# Molecular recognition between a minibinder and a plant kinase

The target is a non-specific serine/threonine protein kinase from the tree Handroanthus impetiginosus, possibly just one domain of it. The site is a largely helical, hydrophobic surface running from target Phe20 and Met23 past Phe28 to Phe115, bordered by charged residues such as Glu26, Arg30 and Arg111. A 90-residue minibinder covers it with its first and third helices.

All structures and effects on binding described here are computational predictions, not measurements.

Target sequence: MAPEYGSEGLVSTKCDIYSFGIMLMETFTRKRPTDDLFTAELSLRGGIYDTYPHSLSHVLDATLLNPDKDSFDKNVECISLIMKLALNCSSDLPGERTNMKDAWAALQKIRNQFFPHL

Starting binder: QFFHFFRRFREVLRDLRQKLDELKERVKDGSPEEKERAFEELKPEMQREILDVPDRYFSPDNPEEKELFKAMKQLLELLVILSLANVIPN

Computed backbone of the complex, before any changes:
């Protein structure tokens, strides 16, 4: 990568759709792939894959979910679509992964579906 | 390079979550009107201070890097909206 990344706060990167999928997972679960709860038998991606979609709420960031609010099902459904995108970005087979343009478009579509006036 | 990008993103994410937690604590016992007012007062600040930060620190040089930064902003905006949906009246 280019040497201009020596500026603090300035990041120059090549797009890596796999890494973006991991970013989505970290953001909406509050967990990192390197967290101590993950083992050879349990990974961040694996936990999402195995619970998607019916048990997904069990692995999501609980601060985004409130069972007492009318928004609970809407938030779970929205985050479920975000996690589906994350799984598509991070497939073990590189040829099956989406690209960054389509990932951005998918996020935009999700936002418009659930929050059309924001 | 990509490692530094994720480290910076995680720092932004941590700071954003702290601001969201503080807002939630401020409004958790408020009336529906108080909660909505608090959200509207902080929304432009959160957009400017958190969601616009990538534009100030990243200089994407090609369409793919530009799409990464757009997608990152989208995910942060969704995080803010989803976090606040739990405290804002229906």
């Amino acid at each position: 990568m280019a040497p201009e990344y020596g500026s603090e706060g300035l990041v120059s990167t090549k797009c890596d759709i796999y890494s973006f999928g991991i970013m989505l997972m970290e953001t909406f679960t509050r967990k990192r792939p390197t967290d101590d709860l993950f083992t050879a038998e349990l990974s961040l991606r694996g936990g999402i894959y195995d619970t998607y979609p019916h048990s997904l709420s069990h692995v999501l960031d609980a601060t985004l979910l409130n069972p007492d609010k009318d928004s609970f099902d809407k938030n779970v459904e929205c985050i479920s679509l975000i996690m589906k995108l994350a799984l598509n970005c991070s497939s073990d087979l590189p040829g099956e992964r989406t690209n960054m343009k389509d990932a951005w478009a998918a996020l935009q579509k999700i936002r418009n579906q659930f929050f059309p006036h924001l | 390079q990509f490692f530094h990008f994720f480290r910076r993103f995680r720092e932004v994410l941590r700071d954003l979550r702290q601001k969201l937690d503080e807002l939630k604590e401020r409004v958790k016992d408020g009336s529906p009107e108080e909660k909505e007012r608090a959200f509207e007062e902080l929304k432009p600040e959160m957009q400017r201070e958190i969601l616009d930060v990538p534009d100030r620190y990243f200089s994407p040089d090609n369409p793919e890097e530009k799409e990464l930064f757009k997608a990152m902003k989208q995910l942060l905006e969704l995080l803010v909206i989803l976090s606040l949906a739990n405290v804002i009246p229906n």

Each candidate carries replacements in the parent, the best binder so far. Residues belong to the binder unless labelled as the target's.

## The third helix and the chain ends

The first candidate is Glu65Asn + Leu75Lys + Leu78Ala + Ser83Ala. Glu65 touches target Thr13, Leu75 meets target Phe20, Leu24 and Thr27, Leu78 meets target Leu107, Arg111 and Phe115, and Ser83 grazes target Leu64. The calculation strongly disfavors it. No reliable binding arrangement emerges, plausibly because a charge enters a hydrophobic patch while a neighboring leucine is trimmed away.

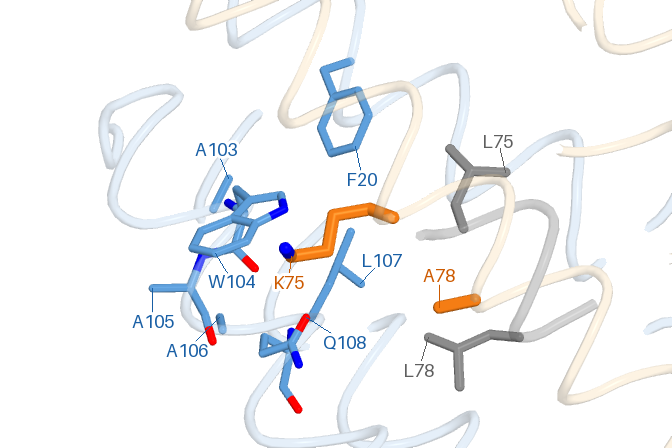
Leu75Lys and Leu78Ala laid onto the parent's pose near target Phe20, Trp104 and Leu107, with old side chains gray, new ones orange and target residues blue. In every panel, a dashed line is a polar contact in that particular model; only those that persist from model to model count as bonds in the text.

Ile81Glu + Leu82Ile changes neighbors: Ile81 lies against target Phe115 and Leu118, and Leu82 sits among target Phe28, Asn75, Cys78, Ile79 and Phe115. The calculation is indifferent. Both retain their partners, and the new isoleucine adds target Leu64. Position 81 may be exposed enough to accept a charge.

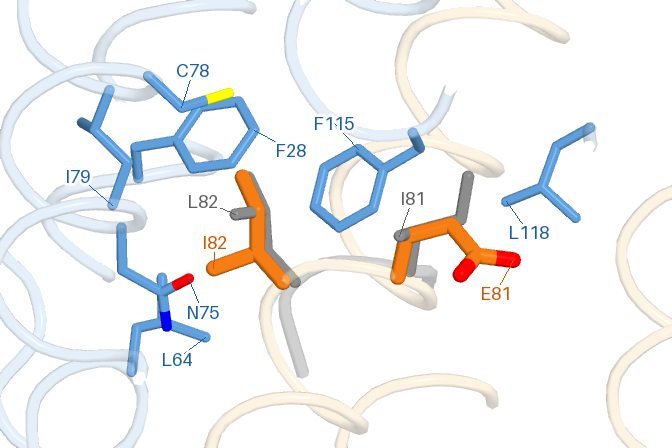
Leu82Ile and Ile81Glu with target Phe28, Phe115 and Leu118.

Gln1Ser + Leu82Ile pairs the same pocket replacement with one at Gln1, which hydrogen-bonds to target Tyr5. Again the prediction hardly moves. Ser1 has no lasting partner, suggesting that the terminal bond matters little, while isoleucine fills the pocket much as leucine does.

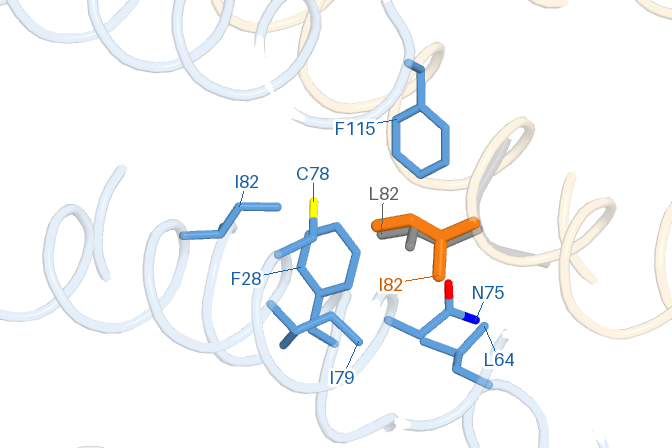
Leu82Ile among target Phe28, Leu64, Cys78 and Ile79.

In Glu65Leu + Glu67Gly, the original glutamates touch target Thr13 and target Met100 and Lys101, respectively. This pair is disfavored. Leu65 loses contact, and Gly67 only skims target Met100 and Trp104. Glycine offers no side chain for packing and may also loosen the helix.

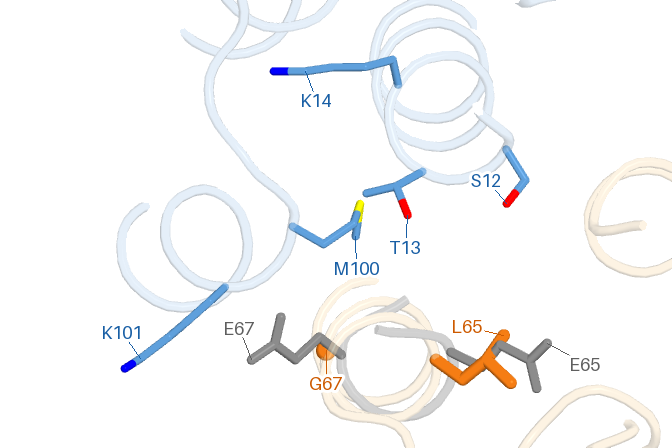
Glu67Gly and Glu65Leu near target Thr13, Met100 and Lys101.

## Around target Phe20 and Met23

Tyr57Ile + Leu68Val + Met72Phe + Ala85Ser starts from lighter contacts. Tyr57 has no regular partner, Leu68 touches target Met100, Met72 brushes target Phe20 and Met23, and Ala85 brushes target Asn75. The calculation has no preference. Val68 keeps its partner, Phe72 packs more fully and Ser85 hydrogen-bonds to target Asn75. These gains may be offset, since Leu82 loses its backbone bond to that asparagine and Phe2 leaves target Asp16.

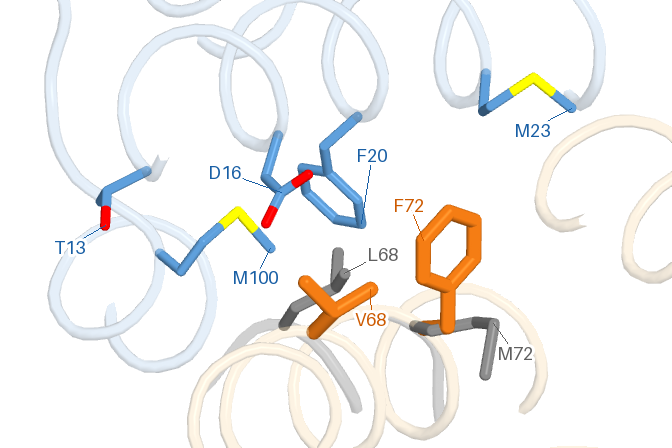
Leu68Val and Met72Phe beside target Phe20, Met23 and Met100.

Leu68Ile + Ser83Asn alters the leucine against target Met100 and the serine at the edge of target Leu64. The result is level with the parent. Ile68 also reaches target Cys15 and Phe20, while Asn83 stays marginal, so extra contacts need not improve a prediction.

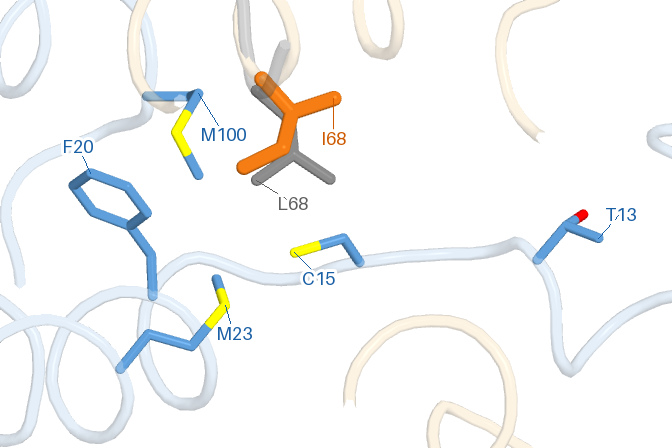
Leu68Ile with target Cys15, Phe20 and Met100.

Met72Gln + Gln74Ile replaces the methionine brushing target Phe20 and Met23 and the glutamine resting on target Leu107 and Gln108. The calculation favors this candidate, which becomes the parent. Gln72 settles against target Met23, and Ile74 extends its reach to target Arg111. Isoleucine probably suits the leucine and the aliphatic stems around it, although the two replacements' effects cannot be separated.

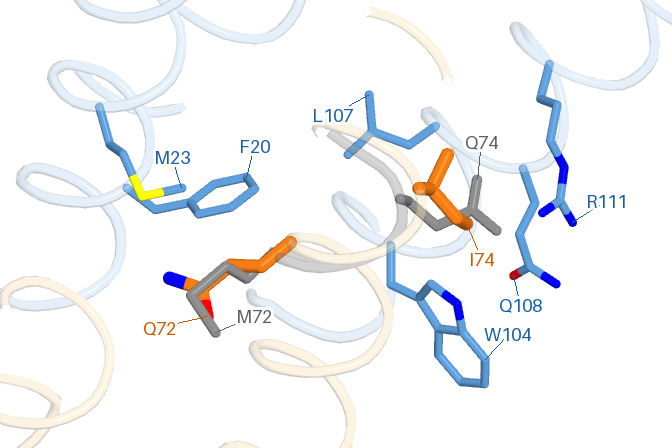
Gln74Ile and Met72Gln with target Met23, Leu107, Gln108 and Arg111.

## The polar rim and the pocket at target Cys78

Next comes Arg10Gln + Glu67Arg + Leu68Ile + Asn86Lys. Arg10 forms a salt bridge with target Glu26, Glu67 meets target Met100, Lys101 and Trp104, Leu68 meets target Phe20 and Met100, and Asn86 bonds to the backbone of target Thr63 and Leu64. The combination is disfavored. Gln10 keeps only a hydrogen bond, Arg67 brings positive charge beside target Lys101, and Lys86 disengages. These polar changes are likelier causes than the previously tolerated Ile68.

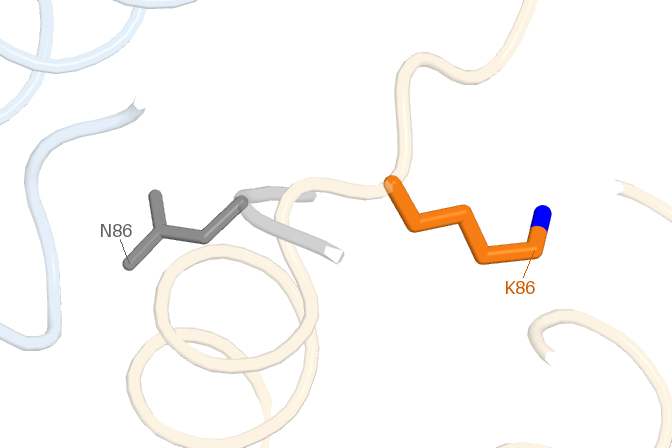
Asn86Lys, with the parent laid onto the new pose and no target residue near enough to draw.

Lys24Leu + Leu82Ser + Ser83Met + Asn86Gln involves Lys24, bonded to the backbone of target Thr63, the pocket leucine, Ser83 near target Leu64, and the backbone-binding Asn86. It is heavily disfavored by the calculation. Leu24 loses the bond and Ser82 scarcely reaches the pocket walls. Met83 and Gln86 both engage target Leu64, but apparently cannot compensate.

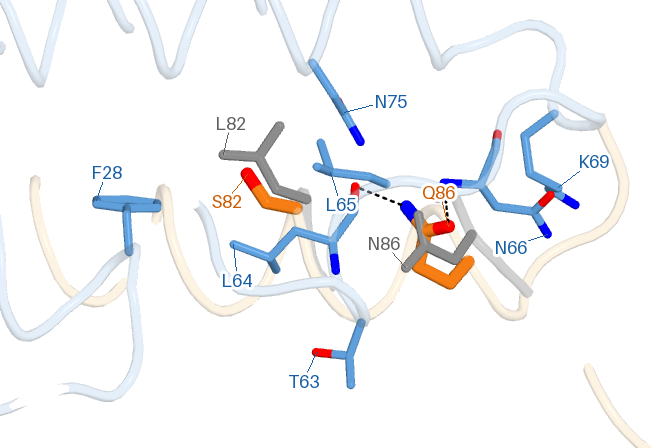
Asn86Gln and Leu82Ser near target Phe28, Leu64, Asn66 and Asn75.

In Phe2Tyr + Phe6Tyr + Arg17Phe + Leu82Lys, the pocket leucine changes alongside Phe2, on target Asp16, Phe6, on target Ser19, Phe20 and Met23, and Arg17, bonded to the backbone of target Glu26 and Thr27. This too is strongly disfavored. Tyr6 retains only target Met23, and Phe17 cannot make the bonds. Lys82 hydrogen-bonds to target Asn75 but abandons target Phe28 and Ile79, consistent with a pocket that prefers hydrocarbon.

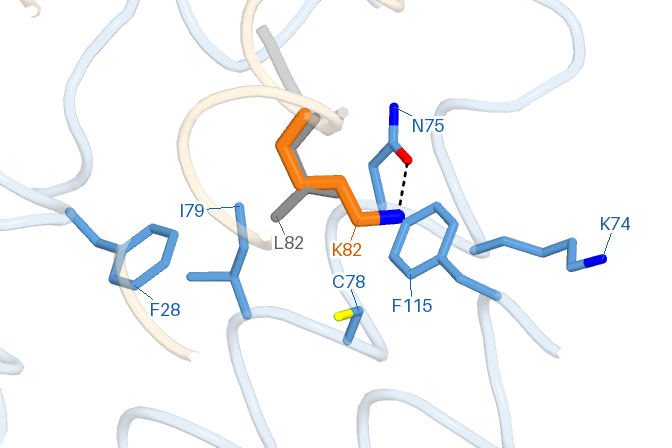
Leu82Lys among target Phe28, Asn75, Cys78 and Phe115.

## Where the first and third helices meet the target

Phe6Leu + Arg17Lys + Asp21Val + Leu75Phe revisits Phe6 and Arg17 with the contacts just described. Asp21 pairs with target Arg30, and Leu75 lies on target Leu24, Thr27 and Phe28. The calculation disfavors it by a wide margin. Leu6 shifts to target Asp16, Lys17 keeps the bond to target Thr27 alone, and the salt bridge disappears. Phe75 keeps its partners, though its bulk may displace neighboring residues.

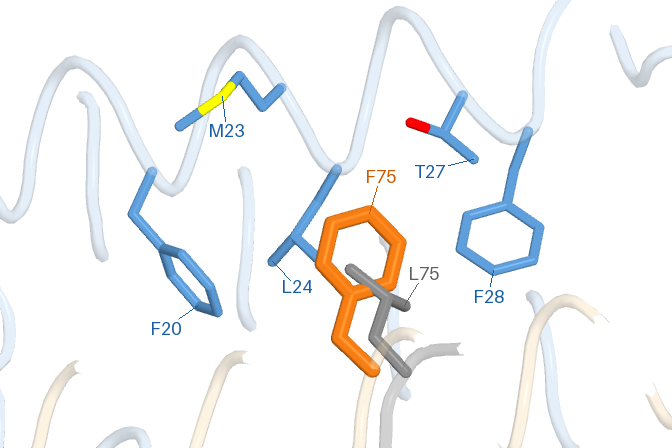
Leu75Phe against target Leu24, Thr27 and Phe28.

Phe6Leu + Leu68Phe swaps residue types between two positions that share target Phe20, with Leu68 also touching target Met100. The exchange is disfavored. Phe68 adds target Met23, but Leu6 loses target Ser19 and Phe20. A ring supplied from the third helix seems no substitute for one on the first.

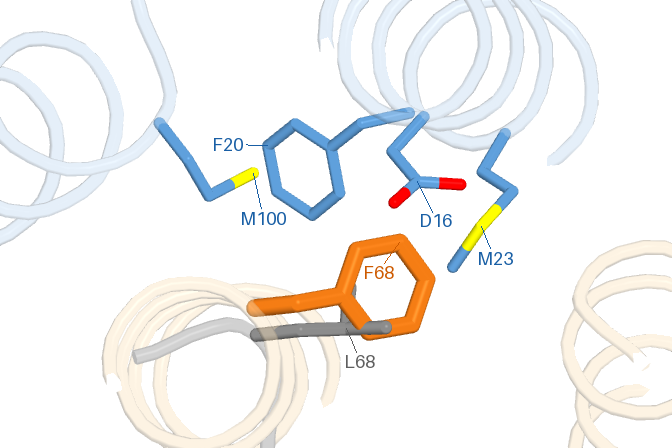
Leu68Phe with target Phe20, Met23 and Met100.

Phe6Gln + Glu64Ala + Leu75Met + Glu77Met changes the same ring and central leucine, plus Glu64, against target Met100, and Glu77, paired with target Arg111. The calculation prefers the parent. Gln6 nearly detaches, Ala64 loses contact, and Met77 touches the arginine without balancing its charge. Those losses probably outweigh Met75 reaching target Phe20.

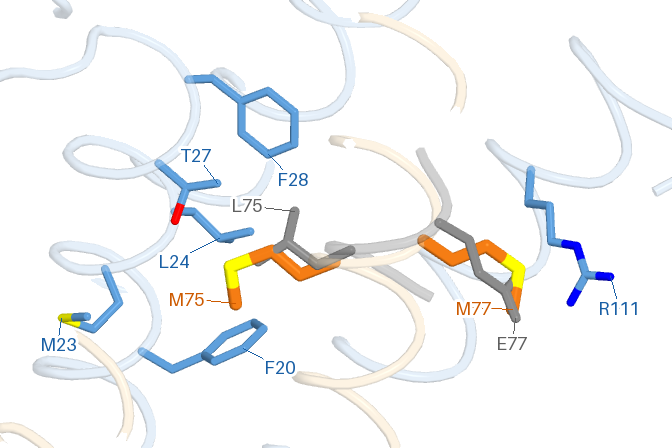
Leu75Met and Glu77Met with target Phe20, Leu24, Phe28 and Arg111.

## The flanks of the central patch

Phe2Tyr + Arg10Lys + Leu68Asn + Lys70Asp affects contacts with target Asp16, Glu26, Phe20 and Met100, and Trp104, in that order. It is disfavored. Tyr2 disengages and Lys10 loses the salt bridge, perhaps for lack of reach. Asn68 trades target Phe20 for a backbone bond to target Cys15, while Asp70 stays on the tryptophan.

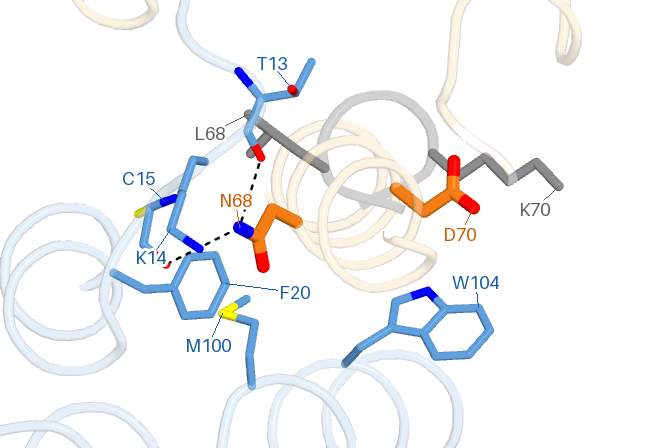
Leu68Asn and Lys70Asp near target Cys15, Phe20, Met100 and Trp104.

Glu64Ile + Lys70Asp alters just the side chains lying on target Met100 and Trp104. The calculation disfavors this pair as well. Ile64 merely grazes target Thr13, and Asp70 has little hold on the tryptophan. A short, charged carboxylate is probably a poor cover for an aromatic ring.

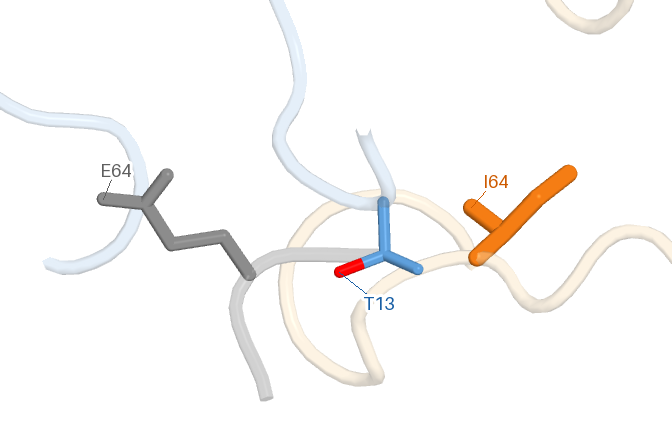
Glu64Ile near target Thr13, with the parent laid onto the new pose.

Glu64Trp + Gln72Asp + Leu75Ile + Leu78Ile replaces Glu64 on target Met100, Gln72 on target Met23, the central Leu75, and Leu78 on target Arg111 and Phe115. The set is disfavored. Trp64 finds no partner and Asp72 withdraws. Ile75 broadens its contacts, and Ile78 trades target Arg111 for target Phe28 and Ile82, so the cost may lie at the flanks.

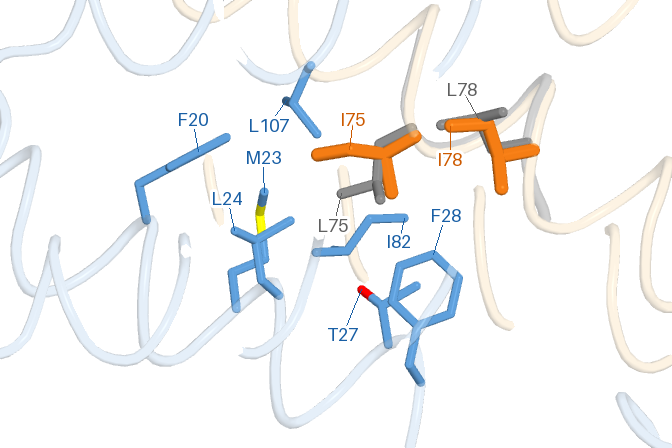
Leu75Ile and Leu78Ile among target Phe20, Phe28, Ile82 and Leu107.

Arg17Tyr + Lys70Asn + Leu75Val + Asn86Val spans the site. Arg17 bonds to the target backbone close to target Arg30, Lys70 covers target Trp104, Leu75 occupies the central patch, and Asn86 bonds to target Thr63 and Leu64. This candidate is favored and becomes the parent. Tyr17 preserves the backbone bonds without placing like charges together, and Asn70 keeps the tryptophan. Val75 adds target Leu107, while Val86 nestles against target Leu64 and Leu65. Less repulsion and compact packing may both contribute, but no replacement is tested alone.

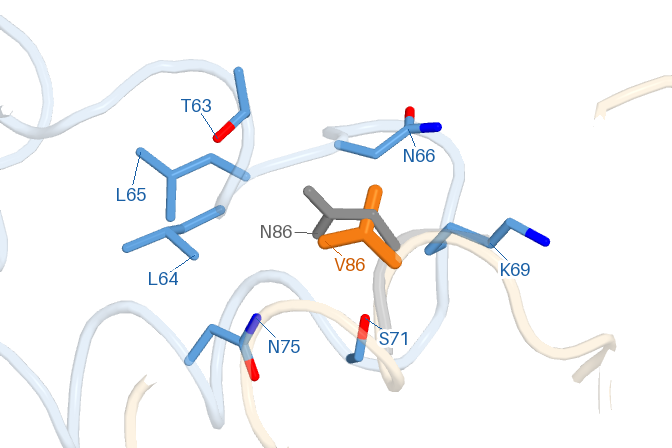
Asn86Val beside target Thr63, Leu64 and Leu65.

Arg14Asp + Glu67Asn changes an arginine with no regular partner and the glutamate touching target Lys101 and Trp104. The calculation rates it about even, so the parent stays. Asp14 forms a salt bridge with target Arg32 and Asn67 retains packing, but Glu64 loses target Cys15, possibly cancelling any gain.

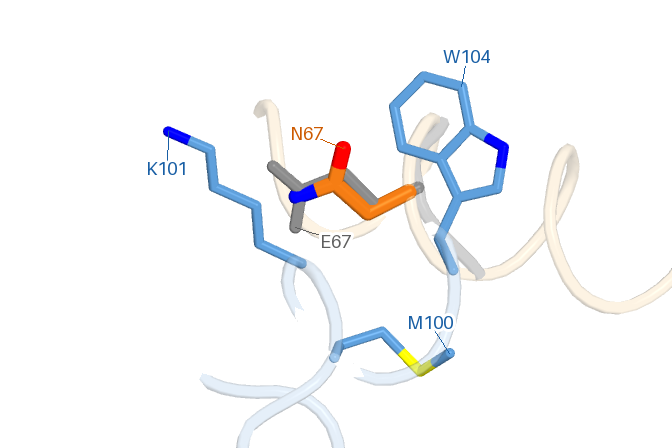
Glu67Asn with target Met100, Lys101 and Trp104.

## The assembled interface

The best design carries Arg17Tyr + Lys70Asn + Met72Gln + Gln74Ile + Leu75Val + Asn86Val. The calculation favors it over the start and models its interface confidently.

Final binder: QFFHFFRRFREVLRDLYQKLDELKERVKDGSPEEKERAFEELKPEMQREILDVPDRYFSPDNPEEKELFNAQKIVLELLVILSLAVVIPN

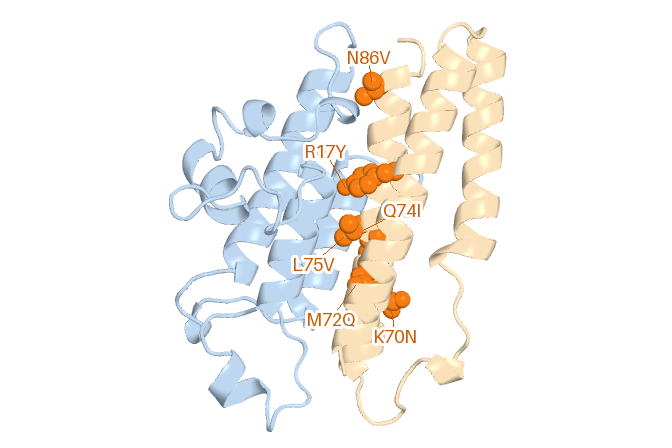
The final complex, with the target pale blue, the binder pale orange and side chains that differ from the start as orange spheres.

## What the predictions favor at this site

The predictions favor a hydrophobic core: phenylalanine at binder position 6 over target Phe20 and Met23, compact valine at 75, leucines at 78 and 79, and leucine or isoleucine at 82. Isoleucine at 74 and valine at 86 extend this surface, while 68 tolerates aliphatic alternatives and 81 even accepts glutamate.

At the rim, they favor keeping Arg10, Asp21 and Glu77 opposite target Glu26, Arg30 and Arg111, with Glu64 near target Lys14 and Met100. Position 17 appears best served by an uncharged hydrogen-bond donor such as tyrosine, and 70 and 72 accept neutral amides.

Because the replacements come in groups, these preferences are inferences. The calculation argues against lysine or phenylalanine at 75, serine or lysine at 82, glycine or arginine at 67, aspartate at 70, and giving up Phe6 or Glu64.